Fitting a nanobody to a JAB domain-containing protein

How does a binder settle on a surface where acidic, basic and oily side chains lie close together? That is the problem posed by this site on a bacterial JAB domain-containing protein, formed from helices, strands and loops. A polar group gives up water when it enters an interface and needs a partner in return, while a nonpolar group needs a space of the right shape.

Target sequence: MSFSIRKTLRRIWSPQHKLACSAVLWQELVKDLRARSAGVRESGAFLMGLCEGDVRTIHSYVLYDDLDPKALESGYVHIDGRRMGRLWEICREQKLSVIADIHTHPGEYGQSDTDRKNPMVAVKGHIGLILPDFAARKFSRTNMGIYVYRGSHEWETVGEARNPGFFYIGL

Starting nanobody: EVQLVESGGGVVQPGGSLRLSCVASRINFDLSFMAWYRQTPGNQRDWLATINIDGGGAYADSVKGRFTVSRDNAKNTVYLQMNSLRPEDTALYYCRDRIRNYWGQGTLVTVSS

This is the structural model for those sequences.
Amino acid sequence: MSFSIRKTLRRIWSPQHKLACSAVLWQELVKDLRARSAGVRESGAFLMGLCEGDVRTIHSYVLYDDLDPKALESGYVHIDGRRMGRLWEICREQKLSVIADIHTHPGEYGQSDTDRKNPMVAVKGHIGLILPDFAARKFSRTNMGIYVYRGSHEWETVGEARNPGFFYIGL
Amino acid sequence: EVQLVESGGGVVQPGGSLRLSCVASRINFDLSFMAWYRQTPGNQRDWLATINIDGGGAYADSVKGRFTVSRDNAKNTVYLQMNSLRPEDTALYYCRDRIRNYWGQGTLVTVSS
């Protein structure tokens, strides 16, 4: 009966998660996504951060339409390859990596066939997030889609229903 | 640390114009997305415009066609040209470094008849 008090306290306050974001940054991101969607179009962002072990911590983001002004015009997200080069320059300067992406849906947060076939970053283990209602729904970690790319257009659904505590939002 | 200083606010009549400036220091301005927001009392800050690294602008629907964002990288400065001003444009105007998440202290614009 010897539990590590340090391990126990970490599990209570910071569950074993794979993705993390501060509450302040998350609120700013959701607010920006809602403003860009404006209730009429999908919007999205690359999430930049650091990996420590198997935990990714979001430190910053680049909105798709800030990177490429035409990104949101076609009814689904498309970004010019030259604009991606700018993103890599920003990552190098900030000493961050793209660790996830996020986009909004008009309605629910299920991954569409288009989403599955068109990963923003086609690397195994990449994380995709989806917010419902053009990011206007009151946020809850149970009301979002979280997906992990497994290659060959295959994705693993994660999140509170299947992997409680996968995404931690906190101070 | 990053410092952002807005200027150019003032009192103007409806239909008038103002040009706001935001001077940034201690950042690689060439790799920055600079944005303008405004805030009325009791409300959250509303996004207005962003200028990307290549000088392209994105605008909120409420200001499209009236406001223009631009940048001068040699001066580490972003501008907001505001035309056809209306009383509802009265607000405290902020610039923001989107990547580093810094805000200026704001400059007041009052549009009054």

All structures and binding changes here are computed, not measured, and reflect how a model judges each variant's interface. Residues are numbered sequentially along each chain, without an antibody numbering scheme. CDR1, CDR2 and CDR3 are the nanobody's variable loops. Each step makes one edit to the incumbent, the best design so far.

Step 1. The binder's F33, in CDR1, rests against target V62, D66, L67 and I90. What happens with F33->Q, which swaps an aromatic ring for a polar amide?

Result: The predicted effect is strongly negative, and the starting design remains the incumbent. The model cannot place the variant with confidence, so there are no new contacts to read. Valine, leucine and isoleucine make this patch largely hydrophobic, and a flexible amide probably covers it poorly while finding few hydrogen-bond partners.

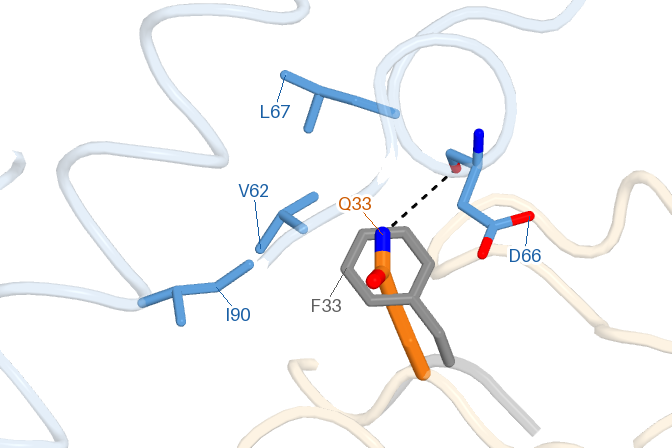
F33->Q beside target V62, D66, L67 and I90, with the old side chain gray, the new one orange and the target's residues blue. Only one of the repeated predictions is pictured each time, with dashes for its possible hydrogen bonds; some don't hold up in repeat predictions, and the text doesn't count them.

Step 2. In CDR3, the binder's N101 hydrogen-bonds to target E28. How does the design fare with a nonpolar side chain here, through N101->L?

Result: The predicted effect is positive, and the variant becomes the incumbent. L101 only grazes target L25, H59 and S60. Meanwhile the binder's R96 loses its salt bridge to target D32 and its hydrogen bond to target Y61. Leucine may suit the neighborhood of L25, or it may let CDR3 settle differently, but the contacts offer no clear explanation for the gain.

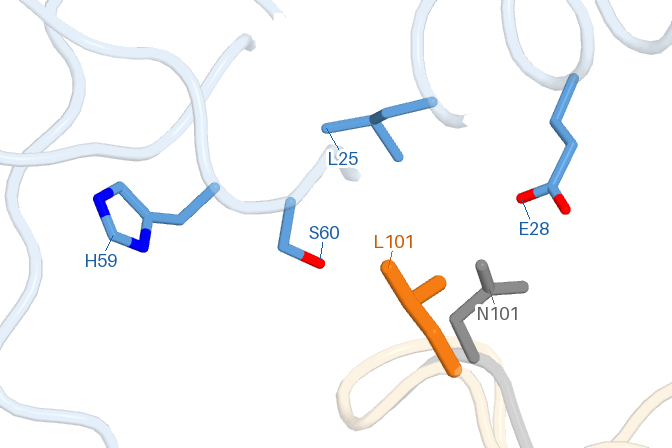
N101->L with target L25, E28, H59 and S60.

Step 3. The binder's R98, also in CDR3, now forms a salt bridge with target D32, and it both hydrogen-bonds to and lies against target Y61. What does R98->W do?

Result: A large negative effect is predicted, with no reliable bound arrangement, and R98 stays. Tryptophan offers a broad ring that could lie against a tyrosine, but it has no charge to pair with D32. Its rigid bulk may also fit badly where a slender arginine can bend.

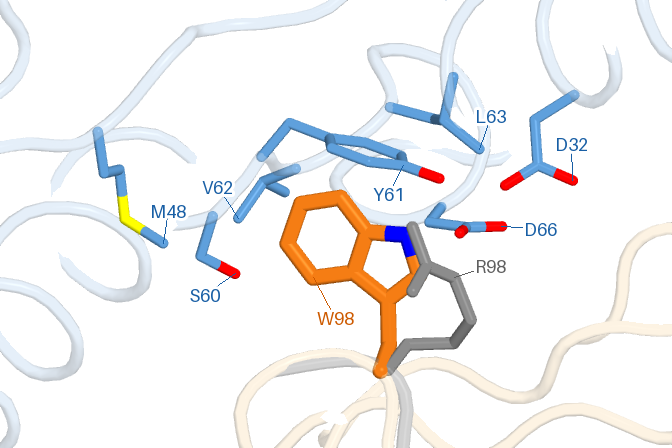
R98->W laid onto the incumbent's pose, near target D32, Y61, V62, L63 and D66.

Step 4. In CDR2, the binder's I53 leans on R86 in a target helix. What follows from I53->L, which keeps the size and moves the branch point?

Result: The predicted effect is neutral, so the incumbent is kept. L53 leans on R86 just as isoleucine does. The carbon chain of an arginine can serve as a small nonpolar surface, and it apparently accepts either isomer.

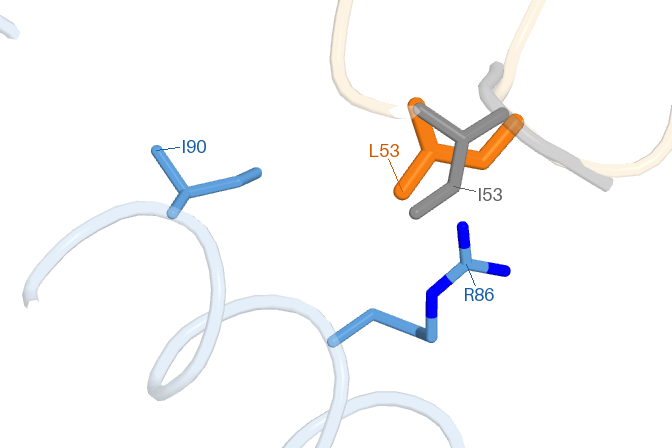
I53->L beside target R86 and I90.

Step 5. The binder still has I53 against target R86. How does I53->P turn out, with a smaller side chain that closes a ring onto the backbone?

Result: This time the predicted effect is positive, and P53 joins L101 in the incumbent. Proline makes only faint contact with R86, and the binder's L31 no longer rests on target E93. Added packing therefore seems an unlikely cause. Proline restricts backbone rotation and may hold CDR2 in a useful shape, something leucine would not do.

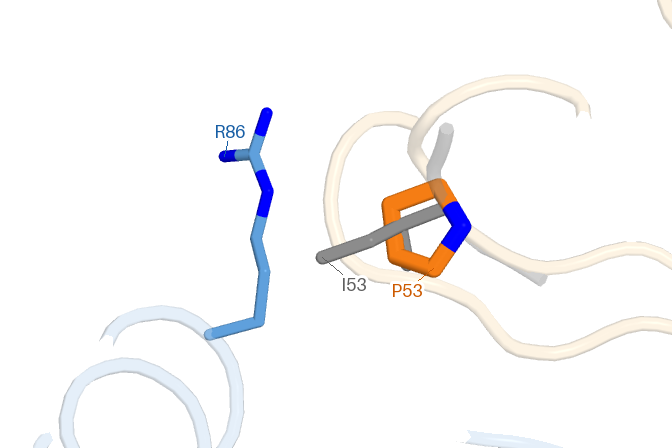
I53->P next to target R86.

Step 6. The binder's T50, in CDR2, hydrogen-bonds to target R36 and D66 and sits snugly against D66. What is the effect of the long, positively charged side chain brought by T50->K?

Result: The predicted effect is negative by a wide margin, and T50 is retained. No dependable complex emerges. Lysine could in principle pair with D66, but it would also bring a positive charge toward R36 and needs much more room. Threonine's short hydroxyl can both donate and accept hydrogen bonds, which likely suits a spot between an acid and a base.

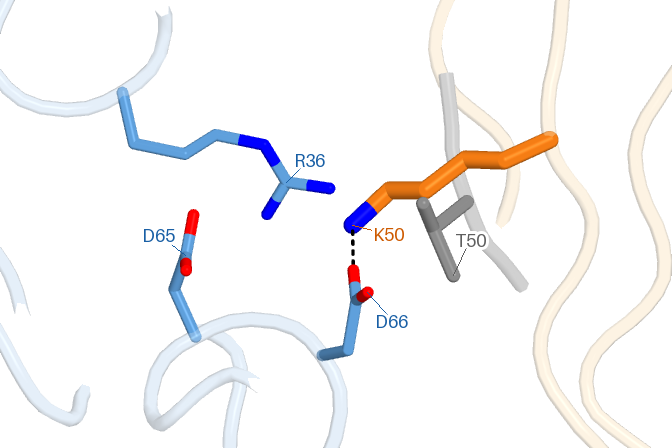
T50->K with target R36, D65 and D66.

Step 7. In CDR2, the binder's D54 makes salt bridges with target R83 and R86. How does the interface respond to the uncharged aromatic ring of D54->Y?

Result: The predicted effect is essentially nil, and D54 stays. Y54 lies against R86, while the binder's F33 gains contact with target V62 and its N52 gains a hydrogen bond to the backbone of target D66. These contacts plausibly offset the lost salt bridges, so a negative charge does not appear essential at this position.

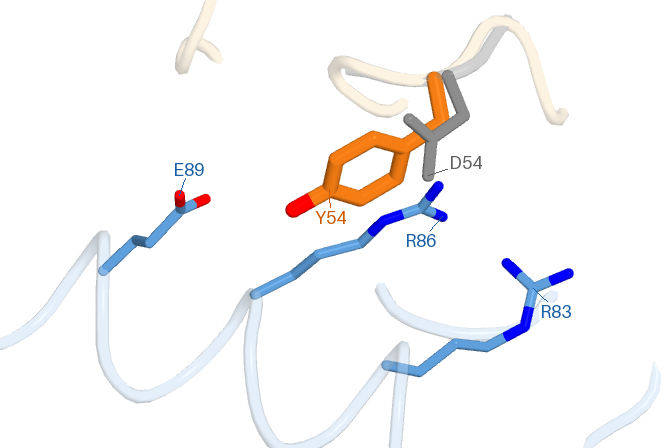
D54->Y near target R83, R86 and E89.

Step 8. With the binder's D54 still paired to target R83 and R86, what comes of D54->P, directly after P53?

Result: The model predicts a strongly negative effect, and the edit is dropped. P54 scarcely reaches R86. Farther away, the binder's N28 loses its hold on target E93 and its I99 leaves target M48. Binder D46 gains a salt bridge to target K31, but binder K64 comes near the like-charged target R41.

Since tyrosine is tolerated, losing the charge is probably not the whole cause. Proline offers little contact in exchange, and consecutive prolines may bend the loop in a way that shifts the whole nanobody.

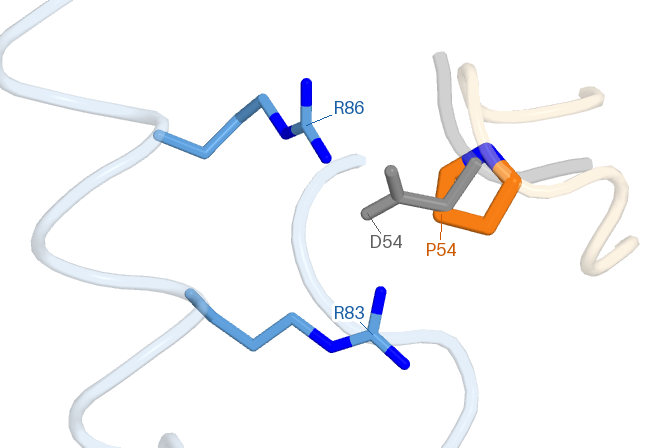
D54->P with target R83 and R86.

Step 9. In the present incumbent, the binder's R98 forms salt bridges with target D32 and D66, keeps its hydrogen bond and packing with Y61, and lies near the positive R36. What does the compact, nonpolar replacement R98->L give?

Result: Again the predicted effect is large and negative, with the binder's placement left uncertain, so R98 remains. Leucine would remove any repulsion from R36, but it can neither pair with the aspartates nor hydrogen-bond to Y61. Because a smaller residue fares badly too, bulk alone is unlikely to explain the tryptophan outcome.

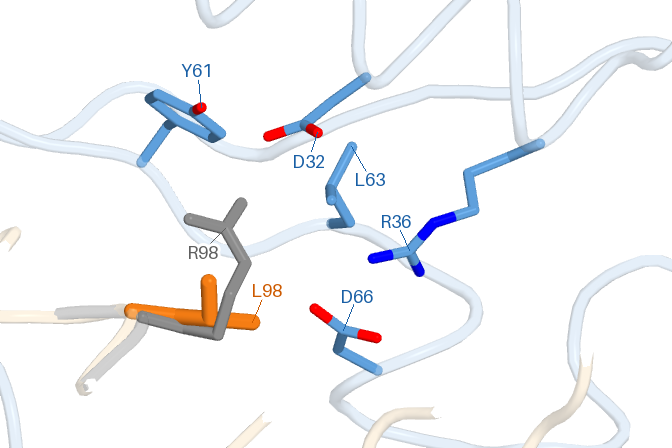
R98->L laid onto the incumbent's pose, among target D32, R36, Y61, L63 and D66.

Step 10. The binder's N52, in CDR2, makes only light contact with target D66, L67, P69 and R83. What happens with N52->L, similar in size but nonpolar?

Result: The predicted effect is sharply negative, and N52 is kept. L52 does pack against D66 and P69. The binder's F33 and P53 also gain contact with target R86, and its D46 pairs with target K31. However, binder N28 parts from target E93 and binder I99 from target M48, as in step 8. Closer packing here may tilt the nanobody at the expense of contacts elsewhere, and leucine cannot make the hydrogen bonds open to an amide.

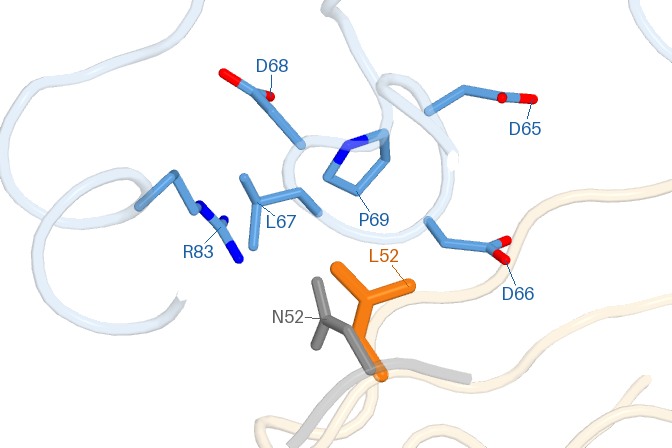
N52->L beside target D65, D66, L67, D68, P69 and R83.

Step 11. In CDR1, the binder's N28 hydrogen-bonds to and rests on target E93. How does N28->R, which brings a positive charge, affect the design?

Result: The predicted effect is negligible, leaving the incumbent in place. R28 touches E93 but forms neither a salt bridge nor a hydrogen bond with it. The binder's L31, F33 and P53 pick up packing with target E93, V62 and R86 respectively, which may balance the lost bond. Opposite charges do not necessarily pair just because they are neighbors.

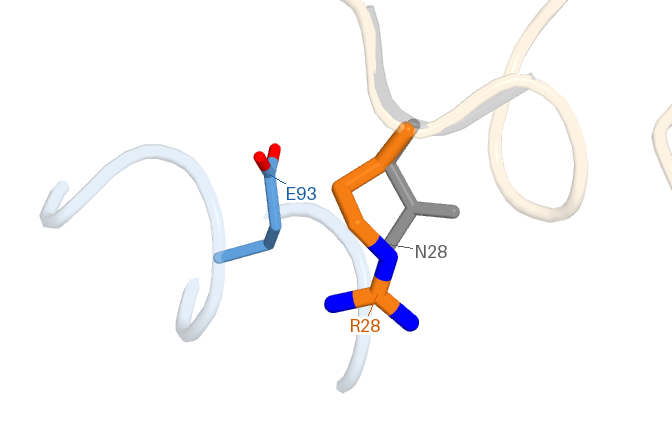
N28->R next to target E93.

Step 12. The binder's N28 keeps its hydrogen bond and packing with target E93. What about the imidazole ring of N28->H?

Result: Here the predicted effect is negative, though milder than the earlier losses, and N28 stays. H28 rests on E93 without a hydrogen bond, and binder D46 gains a salt bridge to target K31. Arginine loses the same hydrogen bond at no evident cost, so that loss alone is not the explanation. The difference may be that histidine brings none of the compensating packing.

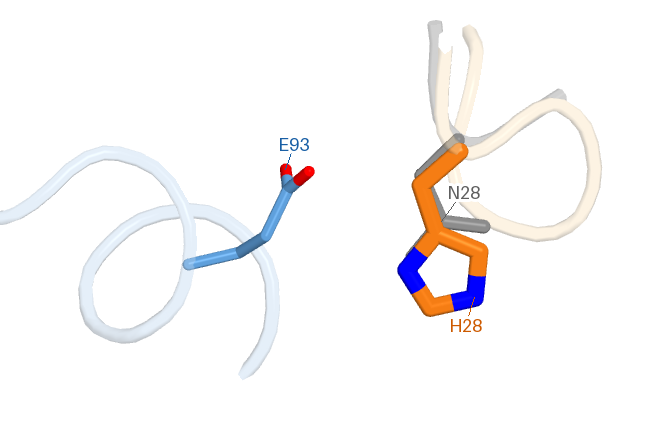
N28->H next to target E93.

Step 13. The binder's T50 still hydrogen-bonds to target R36 and D66 and packs against D66. Histidine can also donate and accept hydrogen bonds, so how does T50->H fare?

Result: A strongly negative effect is predicted, and the model finds no trustworthy placement. The incumbent keeps T50. Histidine is mostly neutral and lysine is positive, but both are larger than threonine, making lack of room the simplest shared explanation.

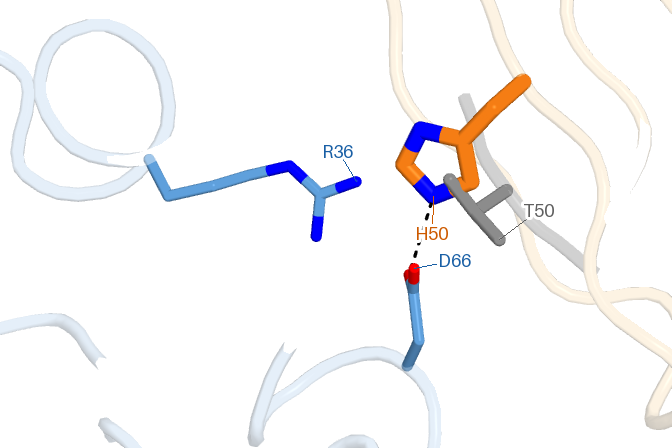
T50->H with target R36 and D66.

Step 14. The binder's R98 still engages target D32, D66 and Y61, close to R36. What is the outcome of R98->M, an unbranched, flexible side chain without charge?

Result: The predicted effect is heavily negative, once more without a credible bound structure, and R98 is retained. Tryptophan, leucine and methionine differ in shape, yet all lack arginine's charged guanidinium group. Its pairing with the target's acids is probably what this position depends on.

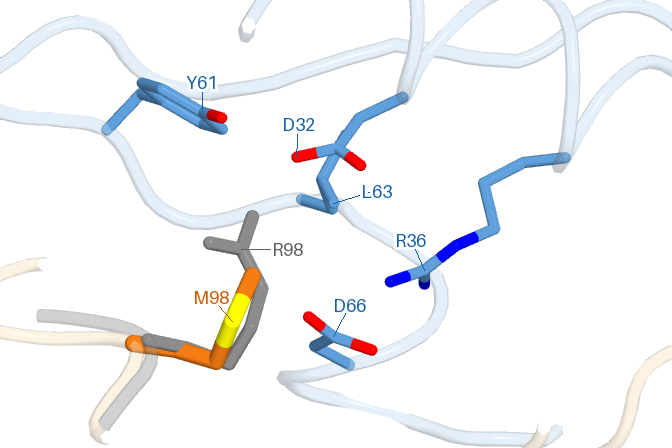
R98->M laid onto the incumbent's pose, near target D32, R36, Y61, L63 and D66.

Step 15. The binder's G56, in CDR2, has no side chain and just brushes P69 in a target loop. What does adding an acidic side chain with G56->E do?

Result: The predicted effect is positive, and the variant takes over as the incumbent. E56 lies against P69 and forms a salt bridge with target R83. The binder's D54 gives up R83 and now pairs with target R82 and R86. Glutamate likely helps by adding packing where glycine offers almost none, and by letting the acids share out this cluster of arginines.

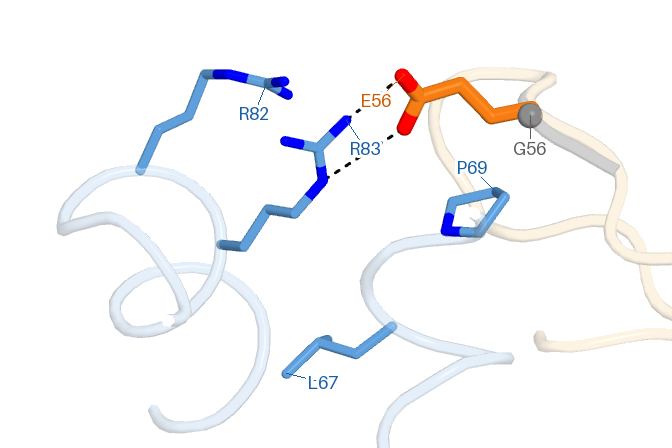
G56->E with target L67, P69, R82 and R83.

The best design overall carries N101->L, I53->P and G56->E. Its modelled interface is confident, and the combined predicted effect relative to the start is large and positive.

Final nanobody: EVQLVESGGGVVQPGGSLRLSCVASRINFDLSFMAWYRQTPGNQRDWLATINPDGEGAYADSVKGRFTVSRDNAKNTVYLQMNSLRPEDTALYYCRDRIRLYWGQGTLVTVSS

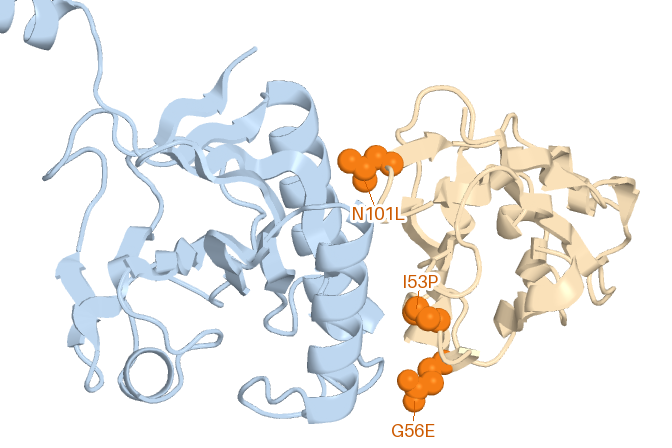
The whole final complex, with the target pale blue, the binder pale orange and the side chains that differ from the start shown as orange spheres.

What does this target want from a binder? The predictions favor an aromatic ring at binder position 33 against target L67 and I90, a small hydroxyl-bearing residue at 50 beside target D66, and arginine at 98 to engage target D32 and Y61. Every replacement tried at these positions carries a large predicted cost.

In the rest of CDR2, they favor asparagine at 52, which hydrogen-bonds to the backbone of target L67 in the final model, proline at 53, and acids at 54 and 56 facing target R82, R83 and R86. Tyrosine is also tolerated at 54. Leucine is preferred to asparagine at 101, while 28 accepts asparagine or arginine beside target E93.

Other binder residues support the modelled interface but go untested. I99 covers target M48 and I90, Y37 hydrogen-bonds to target D32, and D61, R96 and R100 pair with target R41, E28 and E93 respectively.

The predictions argue against a polar amide at binder position 33, larger side chains at 50, nonpolar replacements at 98, leucine at 52, proline at 54 following P53, and histidine at 28.